The target was a bacterial addiction module toxin of the HicA family.

Target sequence: MARLTEMTYLEVTRRLQIFGFRFYRQGKGSHELWVRDEDSVVIPVPNHRGKSIRKGTIRAIIREINVTVEEFMDSW

Starting antibody Fv, numbered sequentially along each chain: VH: QVQLQESGPGLVKPSQTLSLTCSFSGFSLSDPLVGVGWIRQPSGKGLEWLAHIDWDDDKFYNPSLKSRLTISKDTSKNQVSLKITSVTAADTAVYFCAHINLLRDLLRYWGQGTLVTVSS VL: DIQMTQSTSSLSASVGDRVTITCRASQSTDNDVNWYQQKPGKAVKLLILYTKVLQSGVPSRFSGSGSGTDYTLTISSLQQEDFATYFCQQYHDGQYTFGQGTKLEIK

Backbone model:
């Protein structure tokens, strides 16, 4: 069973692409908006060069895209 | 399935403390990046944000009111409370609580509101 | 502090009309303006986030646009259930700021 860990921007956005998301536009600060065209869900993703995205943010992203932690962590 | 319900005293006399409770279901304040906020609306007027409290116990207050406001949570009961001290007729309003999606800083789901009247 | 101004407090319109409600921010919002609908006795309903993204379940006759300081909500063909008060909103630095509201009334 995959456990949630800190992940890089690249690791998160690769998984988002598997779940149908693409880059939409730049948001506030370092946050990018990513959109899934199928249902028009838009989520912000932090892009802090050289820093991992925190587990709490990743868990919130997973909740918003409606997948399990296992599904998210095992997709790649 | 997210639901929020406000409860309050209905009528409060001037100079007293107004106490409000938000009871909610469909989410928990143990969830990362979740919060609950309070917004009020005087009759025939616009919406005014008062305060919010986050899952990690960070608190934010409207600067114009912050000396009179206290927000707190009881995560195990799925409740958030707001106190407003030294009330006047200007505090007469409908009071709403709302779920906050902190990933988006978004007031996503709102309760139906509860009317509080400040009158002698 | 950011202020949100809805210069029109009320609009009269008929079913079928195209209606545009405007909102101005005192400084740029990074296109993060949200729109809400309020009917008496009901929970406030989120309609639009990020200026033009429709919330799930919101009819496609609603649309949002804008950038910088100027934002609009448009209802392309007004329905009976659309008579309500509409608020724009911005988040900045821990604070939520609403416009004064625009009440849409039957002509």

All structures and all changes in binding were computed predictions, not measurements.

## Mutant 1

The complex formed with heavy L33->G + light Y50->M was predicted to be far looser than with the starting design, the first baseline. Heavy L33 had rested against target T57 and A60, and light Y50 against target L33 and V42. The mutant could not be placed reliably. Removing the leucine side chain and the aromatic ring may have weakened both patches, but their shares were not separated.

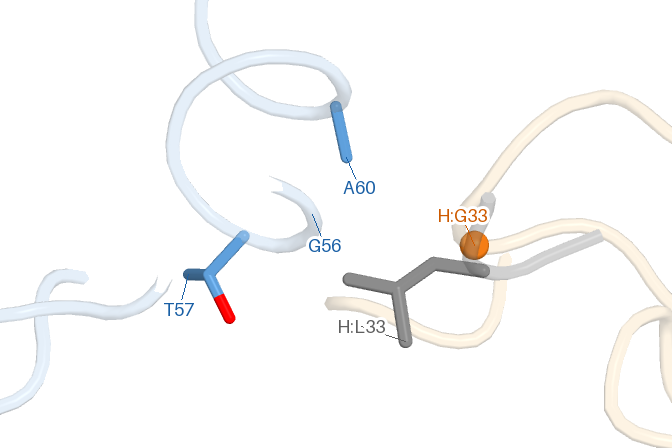
Heavy L33->G laid onto the baseline pose, with the old side chain gray, the new residue orange, and target G56, T57 and A60 blue. Here and below, any dashes link polar atoms that lie close in one sampled model; the discussion ignores those that don't recur across predictions.

## Mutant 2

The substitution was heavy N101->H, and its predicted effect was a much looser hold on the target. The asparagine had hydrogen-bonded to E64 on the target helix. No dependable pose emerged with histidine, whose larger ring perhaps could not reproduce the geometry of the small amide.

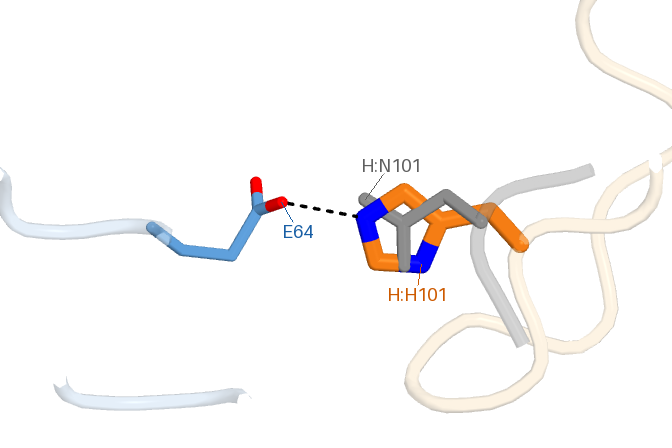
Heavy N101->H beside target E64.

## Mutant 3

Given heavy L103->I, binding was expected to fall below the baseline. The leucine had nestled against target P44, A60 and I61, a hydrophobic patch spanning strand and helix. The mutant's placement was uncertain. Isoleucine is just as large but branches closer to the backbone, so the loss suggested that shape mattered here.

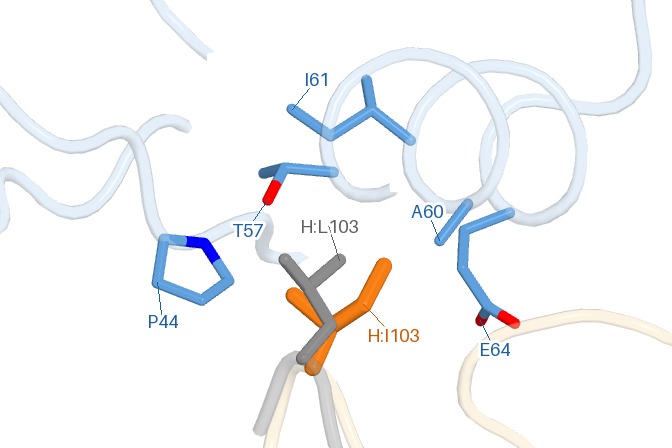
Heavy L103->I among target P44, T57, A60, I61 and E64.

## Mutant 4

Light V53->I was assessed, and the binder was predicted to outperform the baseline. Valine had touched target V42, whereas isoleucine also reached target Y24, plausibly burying more of the strand surface with its extra carbon. Elsewhere, heavy L103 lost contact with target A60, light N31 its backbone hydrogen bond to target R25, and light D32 its packing against target K28. This mutant became the baseline.

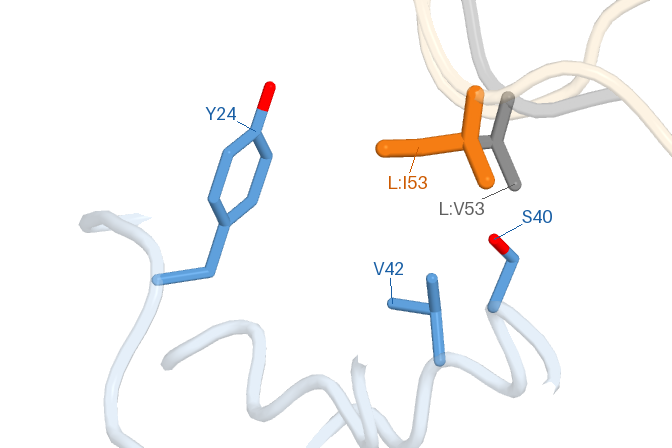
Light V53->I with target Y24, S40 and V42.

## Mutant 5

The complex bearing heavy L103->V + light N31->Y was modelled as far looser than the baseline. Heavy L103 had lain against target P44 and I61, while light N31 had only grazed target K28. Neither replacement could be located with confidence. Valine may have been too short for the hydrophobic patch, although the bulky tyrosine could also have contributed.

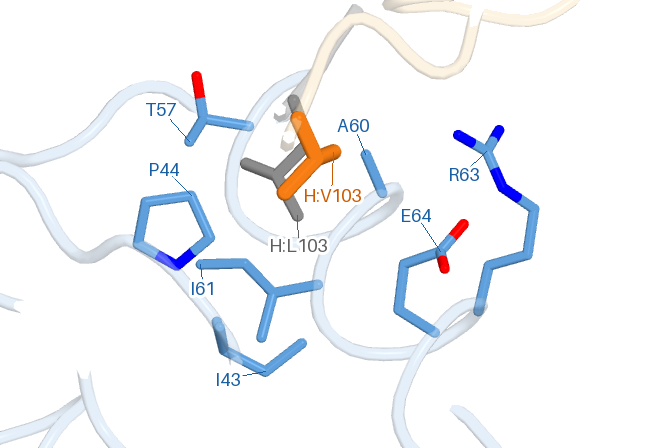
Heavy L103->V near target P44, A60, I61 and their neighbours.

## Mutant 6

The substitutions were heavy R108->Y + light N31->Q, and the computed hold was looser than the baseline's. Heavy R108 had formed a salt bridge with target E64, whereas the tyrosine made no lasting contact. Light Q31 packed against target K28 more fully than asparagine had. That packing perhaps failed to repay the lost charge pair, but neither substitution was tried alone.

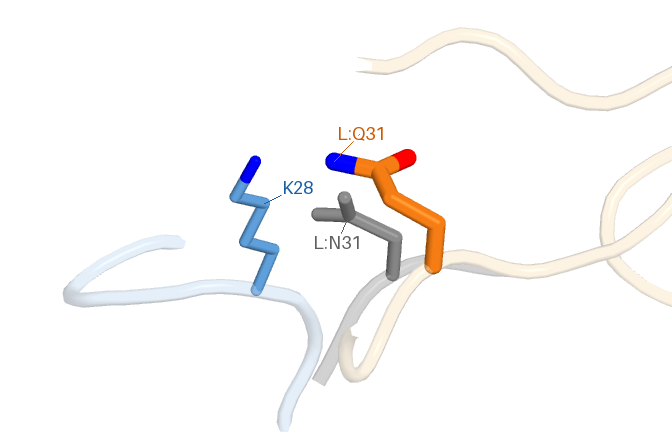
Light N31->Q beside target K28.

## Mutant 7

Given light Y50->F + light Y91->R, binding was expected to be about the same. Light F50 kept the contacts with target L33 and V42 and added P44, suggesting that the ring could pack without its hydroxyl. Light Y91 had only brushed target K28, and the arginine found no steady partner. Both substitutions may have been neutral, or they may have cancelled. The baseline was retained.

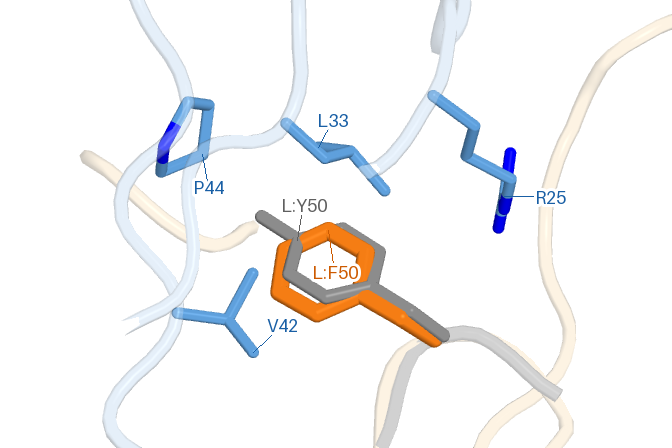
Light Y50->F with target R25, L33, V42 and P44.

## Mutant 8

Heavy L33->I + light N31->Y was assessed, and predicted performance fell far below the baseline. Heavy I33 touched target G56 and A60 instead of T57 and A60, and light Y31 leaned on target K28. Heavy P32 lost target G56, while heavy L103 gained target A60 and E64. These shifts did not readily explain so large a loss, nor show which substitution caused it.

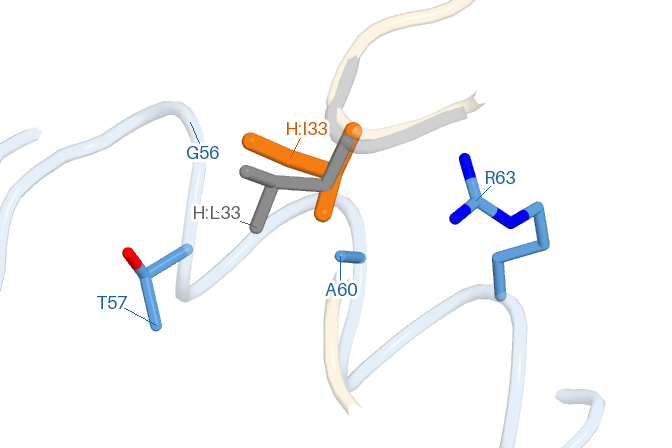
Heavy L33->I with target G56, T57, A60 and R63.

## Mutant 9

The complex carrying light D32->M was predicted to be much looser than the baseline. The aspartate had made a salt bridge with target R25, and the mutant gave no trustworthy pose. Methionine is uncharged, so the likely cost was the loss of an acidic partner for this basic part of the target.

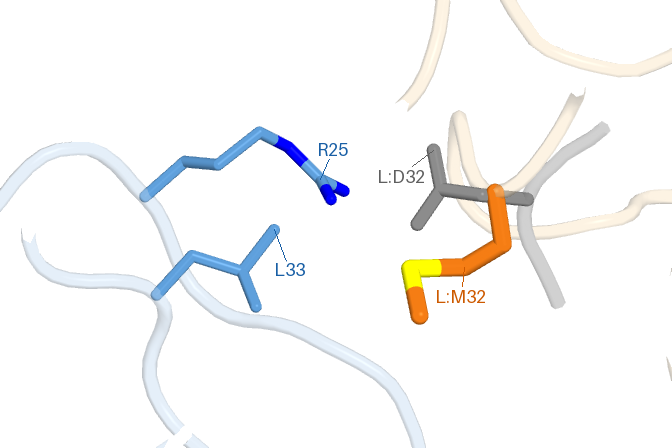
Light D32->M near target R25 and L33.

## Mutant 10

The substitution was light D30->G, and the modelled hold on the target loosened. Aspartate had packed against target K28 and hydrogen-bonded to the backbone of target G29, in a loop. Glycine kept no stable contact. The missing side chain probably accounted for the loss, perhaps along with greater flexibility in CDR-L1.

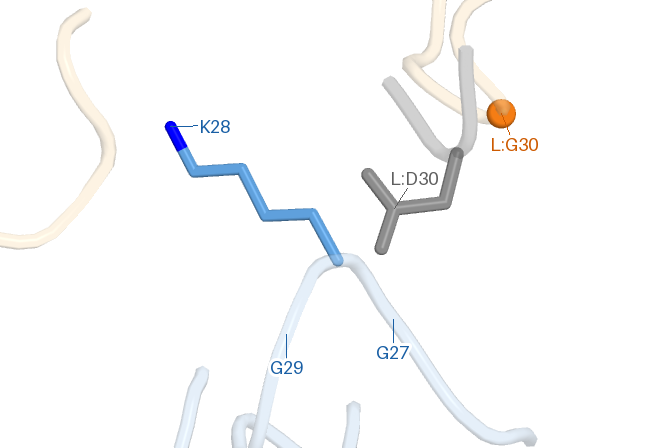
Light D30->G beside target G27, K28 and G29.

## Mutant 11

Given heavy L103->V + light N31->E, binding was expected to be greatly diminished. In the baseline, the leucine met target P44 and I61 and the asparagine scarcely reached target K28. The mutant's pose was too uncertain to read. As in mutant 5, valine at heavy 103 accompanied a large loss, which cast suspicion on it, but both mutants had also replaced light N31.

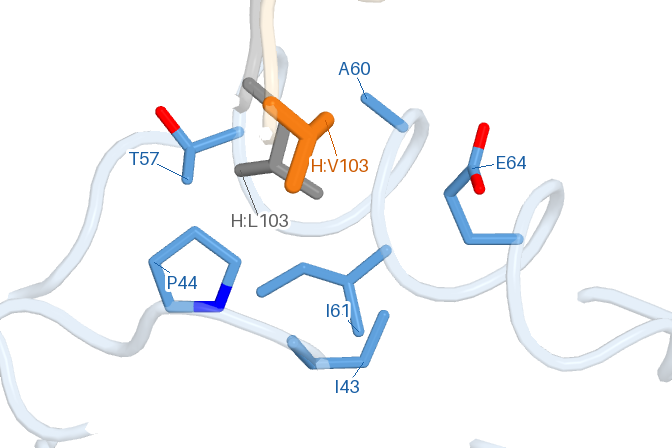
Heavy L103->V with target I43, P44, T57, A60, I61 and E64.

## Mutant 12

Light Y91->H was assessed, and the binder surpassed the baseline in predicted binding. Where tyrosine had made only glancing contact with target K28, histidine formed a hydrogen bond to it. An unprotonated ring nitrogen can accept such a bond from lysine, which plausibly explained the gain. Heavy R104 meanwhile stopped packing against target P44. The mutant, carrying light I53 and H91, became the baseline.

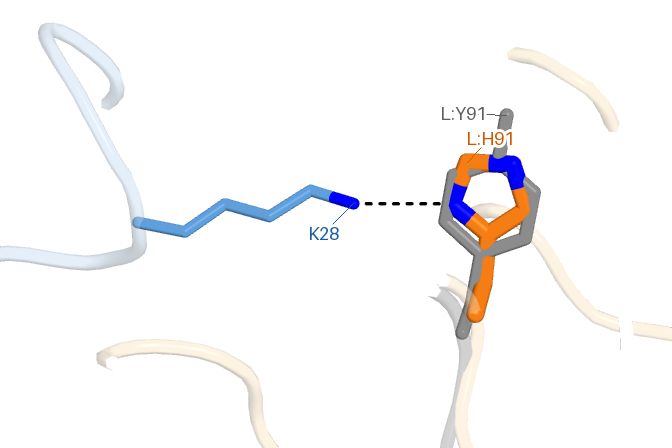
Light Y91->H beside target K28.

## Mutant 13

The complex formed with heavy D105->E + light I53->V was predicted to be tighter than the baseline. Heavy E105 kept the salt bridge that aspartate had made with target K28. Light 53, back to its starting valine, held target V42 but gave up Y24. These contacts did not explain the gain. The longer glutamate might have reached the lysine more comfortably, but it was never tried alone. Both substitutions were carried into the new baseline.

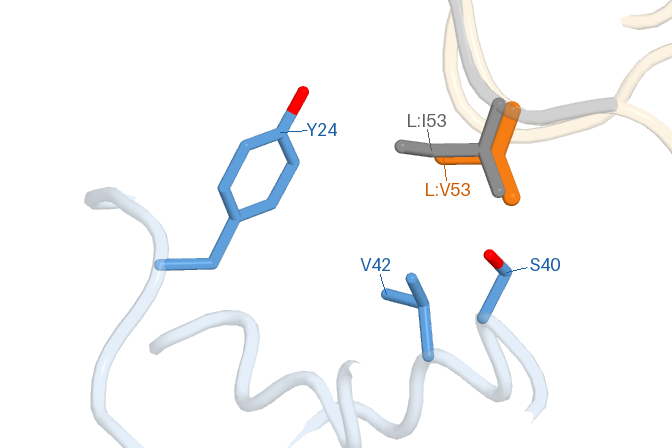
Light I53->V with target Y24, S40 and V42.

## Mutant 14

The substitutions were heavy R104->H + light Y50->H, and the predicted hold was looser. Heavy R104 had made a salt bridge with target E64 and a hydrogen bond to the backbone of target V42. Heavy H104 instead hydrogen-bonded to E64 and touched target P44. Light H50 kept the backbone hydrogen bond to target R25 and the contact with target L33, but lost V42.

Heavy R108 regained its salt bridge with target E64, and light N31 traded packing against target K28 for a backbone hydrogen bond to R25. Light D30 and D32 lost their bonds to target G29 and R25, respectively. Weaker anchoring around target V42 may have mattered, through either substitution or both.

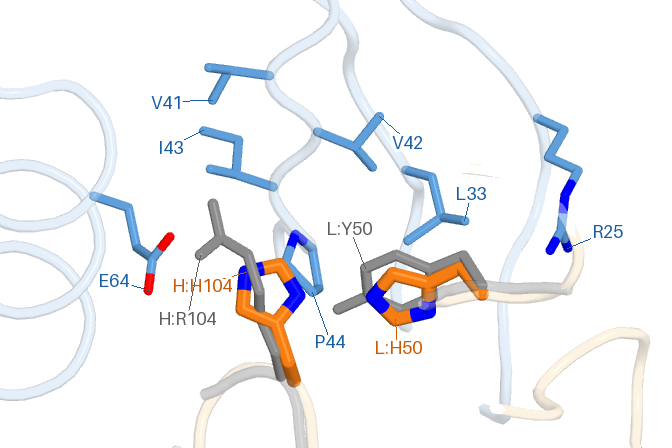
Heavy R104->H + light Y50->H with target residues including R25, L33, V42, P44 and E64.

## Mutant 15

Given light N31->F + light V53->N, much weaker binding than the baseline's was expected. Light N31 had lain against target K28, but phenylalanine met target V42 instead. Light N53 lost valine's contact with V42 and found no steady replacement. The hydrogen bonds from light D30 to target G29 and from the light Y50 backbone to target R25 also disappeared. Together, the bulky ring and the polar amide may have unsettled the light chain's fit.

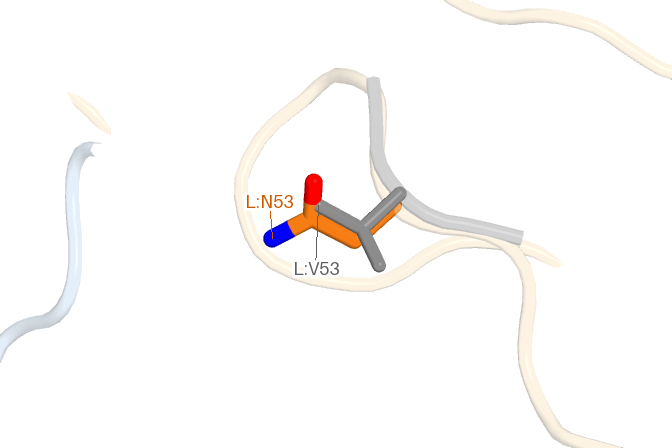
Light V53->N with the baseline binder laid onto the mutant's pose, where no target residue was near enough to draw.

## Mutant 16

Heavy L103->Y was assessed, and the binder was predicted to underperform the baseline. Tyrosine kept leucine's contacts with target P44, A60 and I61, added I43 and E64, and hydrogen-bonded to the P44 backbone. The added contacts left the loss unexplained, although the large ring may have crowded a site better suited to leucine.

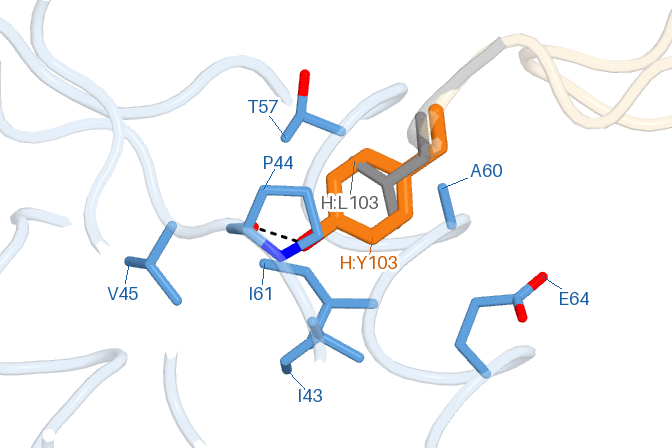
Heavy L103->Y among target I43, P44, V45, T57, A60, I61 and E64.

## Best design and target preferences

Mutant 13 ranked highest, with a confidently modelled interface and far better predicted binding than the start. Its net substitutions were heavy D105->E + light Y91->H.

Final sequence: VH: QVQLQESGPGLVKPSQTLSLTCSFSGFSLSDPLVGVGWIRQPSGKGLEWLAHIDWDDDKFYNPSLKSRLTISKDTSKNQVSLKITSVTAADTAVYFCAHINLLRELLRYWGQGTLVTVSS VL: DIQMTQSTSSLSASVGDRVTITCRASQSTDNDVNWYQQKPGKAVKLLILYTKVLQSGVPSRFSGSGSGTDYTLTISSLQQEDFATYFCQQHHDGQYTFGQGTKLEIK

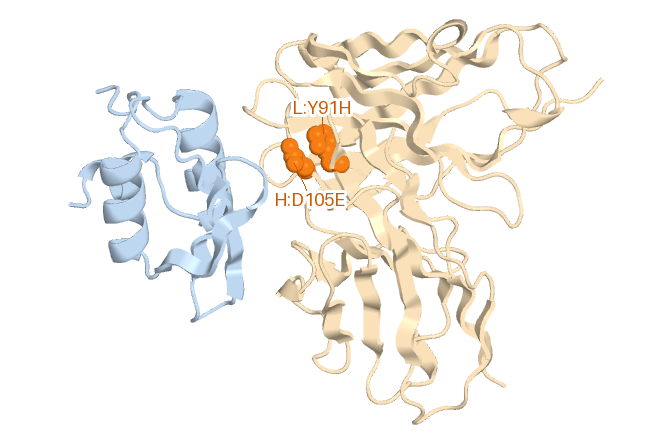
The final complex, with the target pale blue, the binder pale orange, and side chains differing from the start as orange spheres.

Along the target helix, the predictions favored leucine at heavy 103, against target P44, A60 and I61. Target E64 was best served by a small amide at heavy 101 and a long, positive arginine at heavy 104. Heavy P32, never varied, and heavy L33 supplied nonpolar packing around target G56, R59 and A60.

Around the basic target residues R25 and K28, they favored acids and hydrogen-bond acceptors: aspartate at light 30 and 32, histidine at light 91, and an acid at heavy 105, glutamate in the best design. On the target strands, they favored tyrosine or perhaps phenylalanine at light 50, over target L33 and V42, with valine or isoleucine at light 53.

The single substitutions to avoid, by prediction, were histidine at heavy 101, isoleucine or tyrosine at heavy 103, glycine at light 30 and methionine at light 32. Every mutant replacing heavy L33, heavy R104, heavy R108 or light N31 also ranked lower, though those positions were only varied in pairs.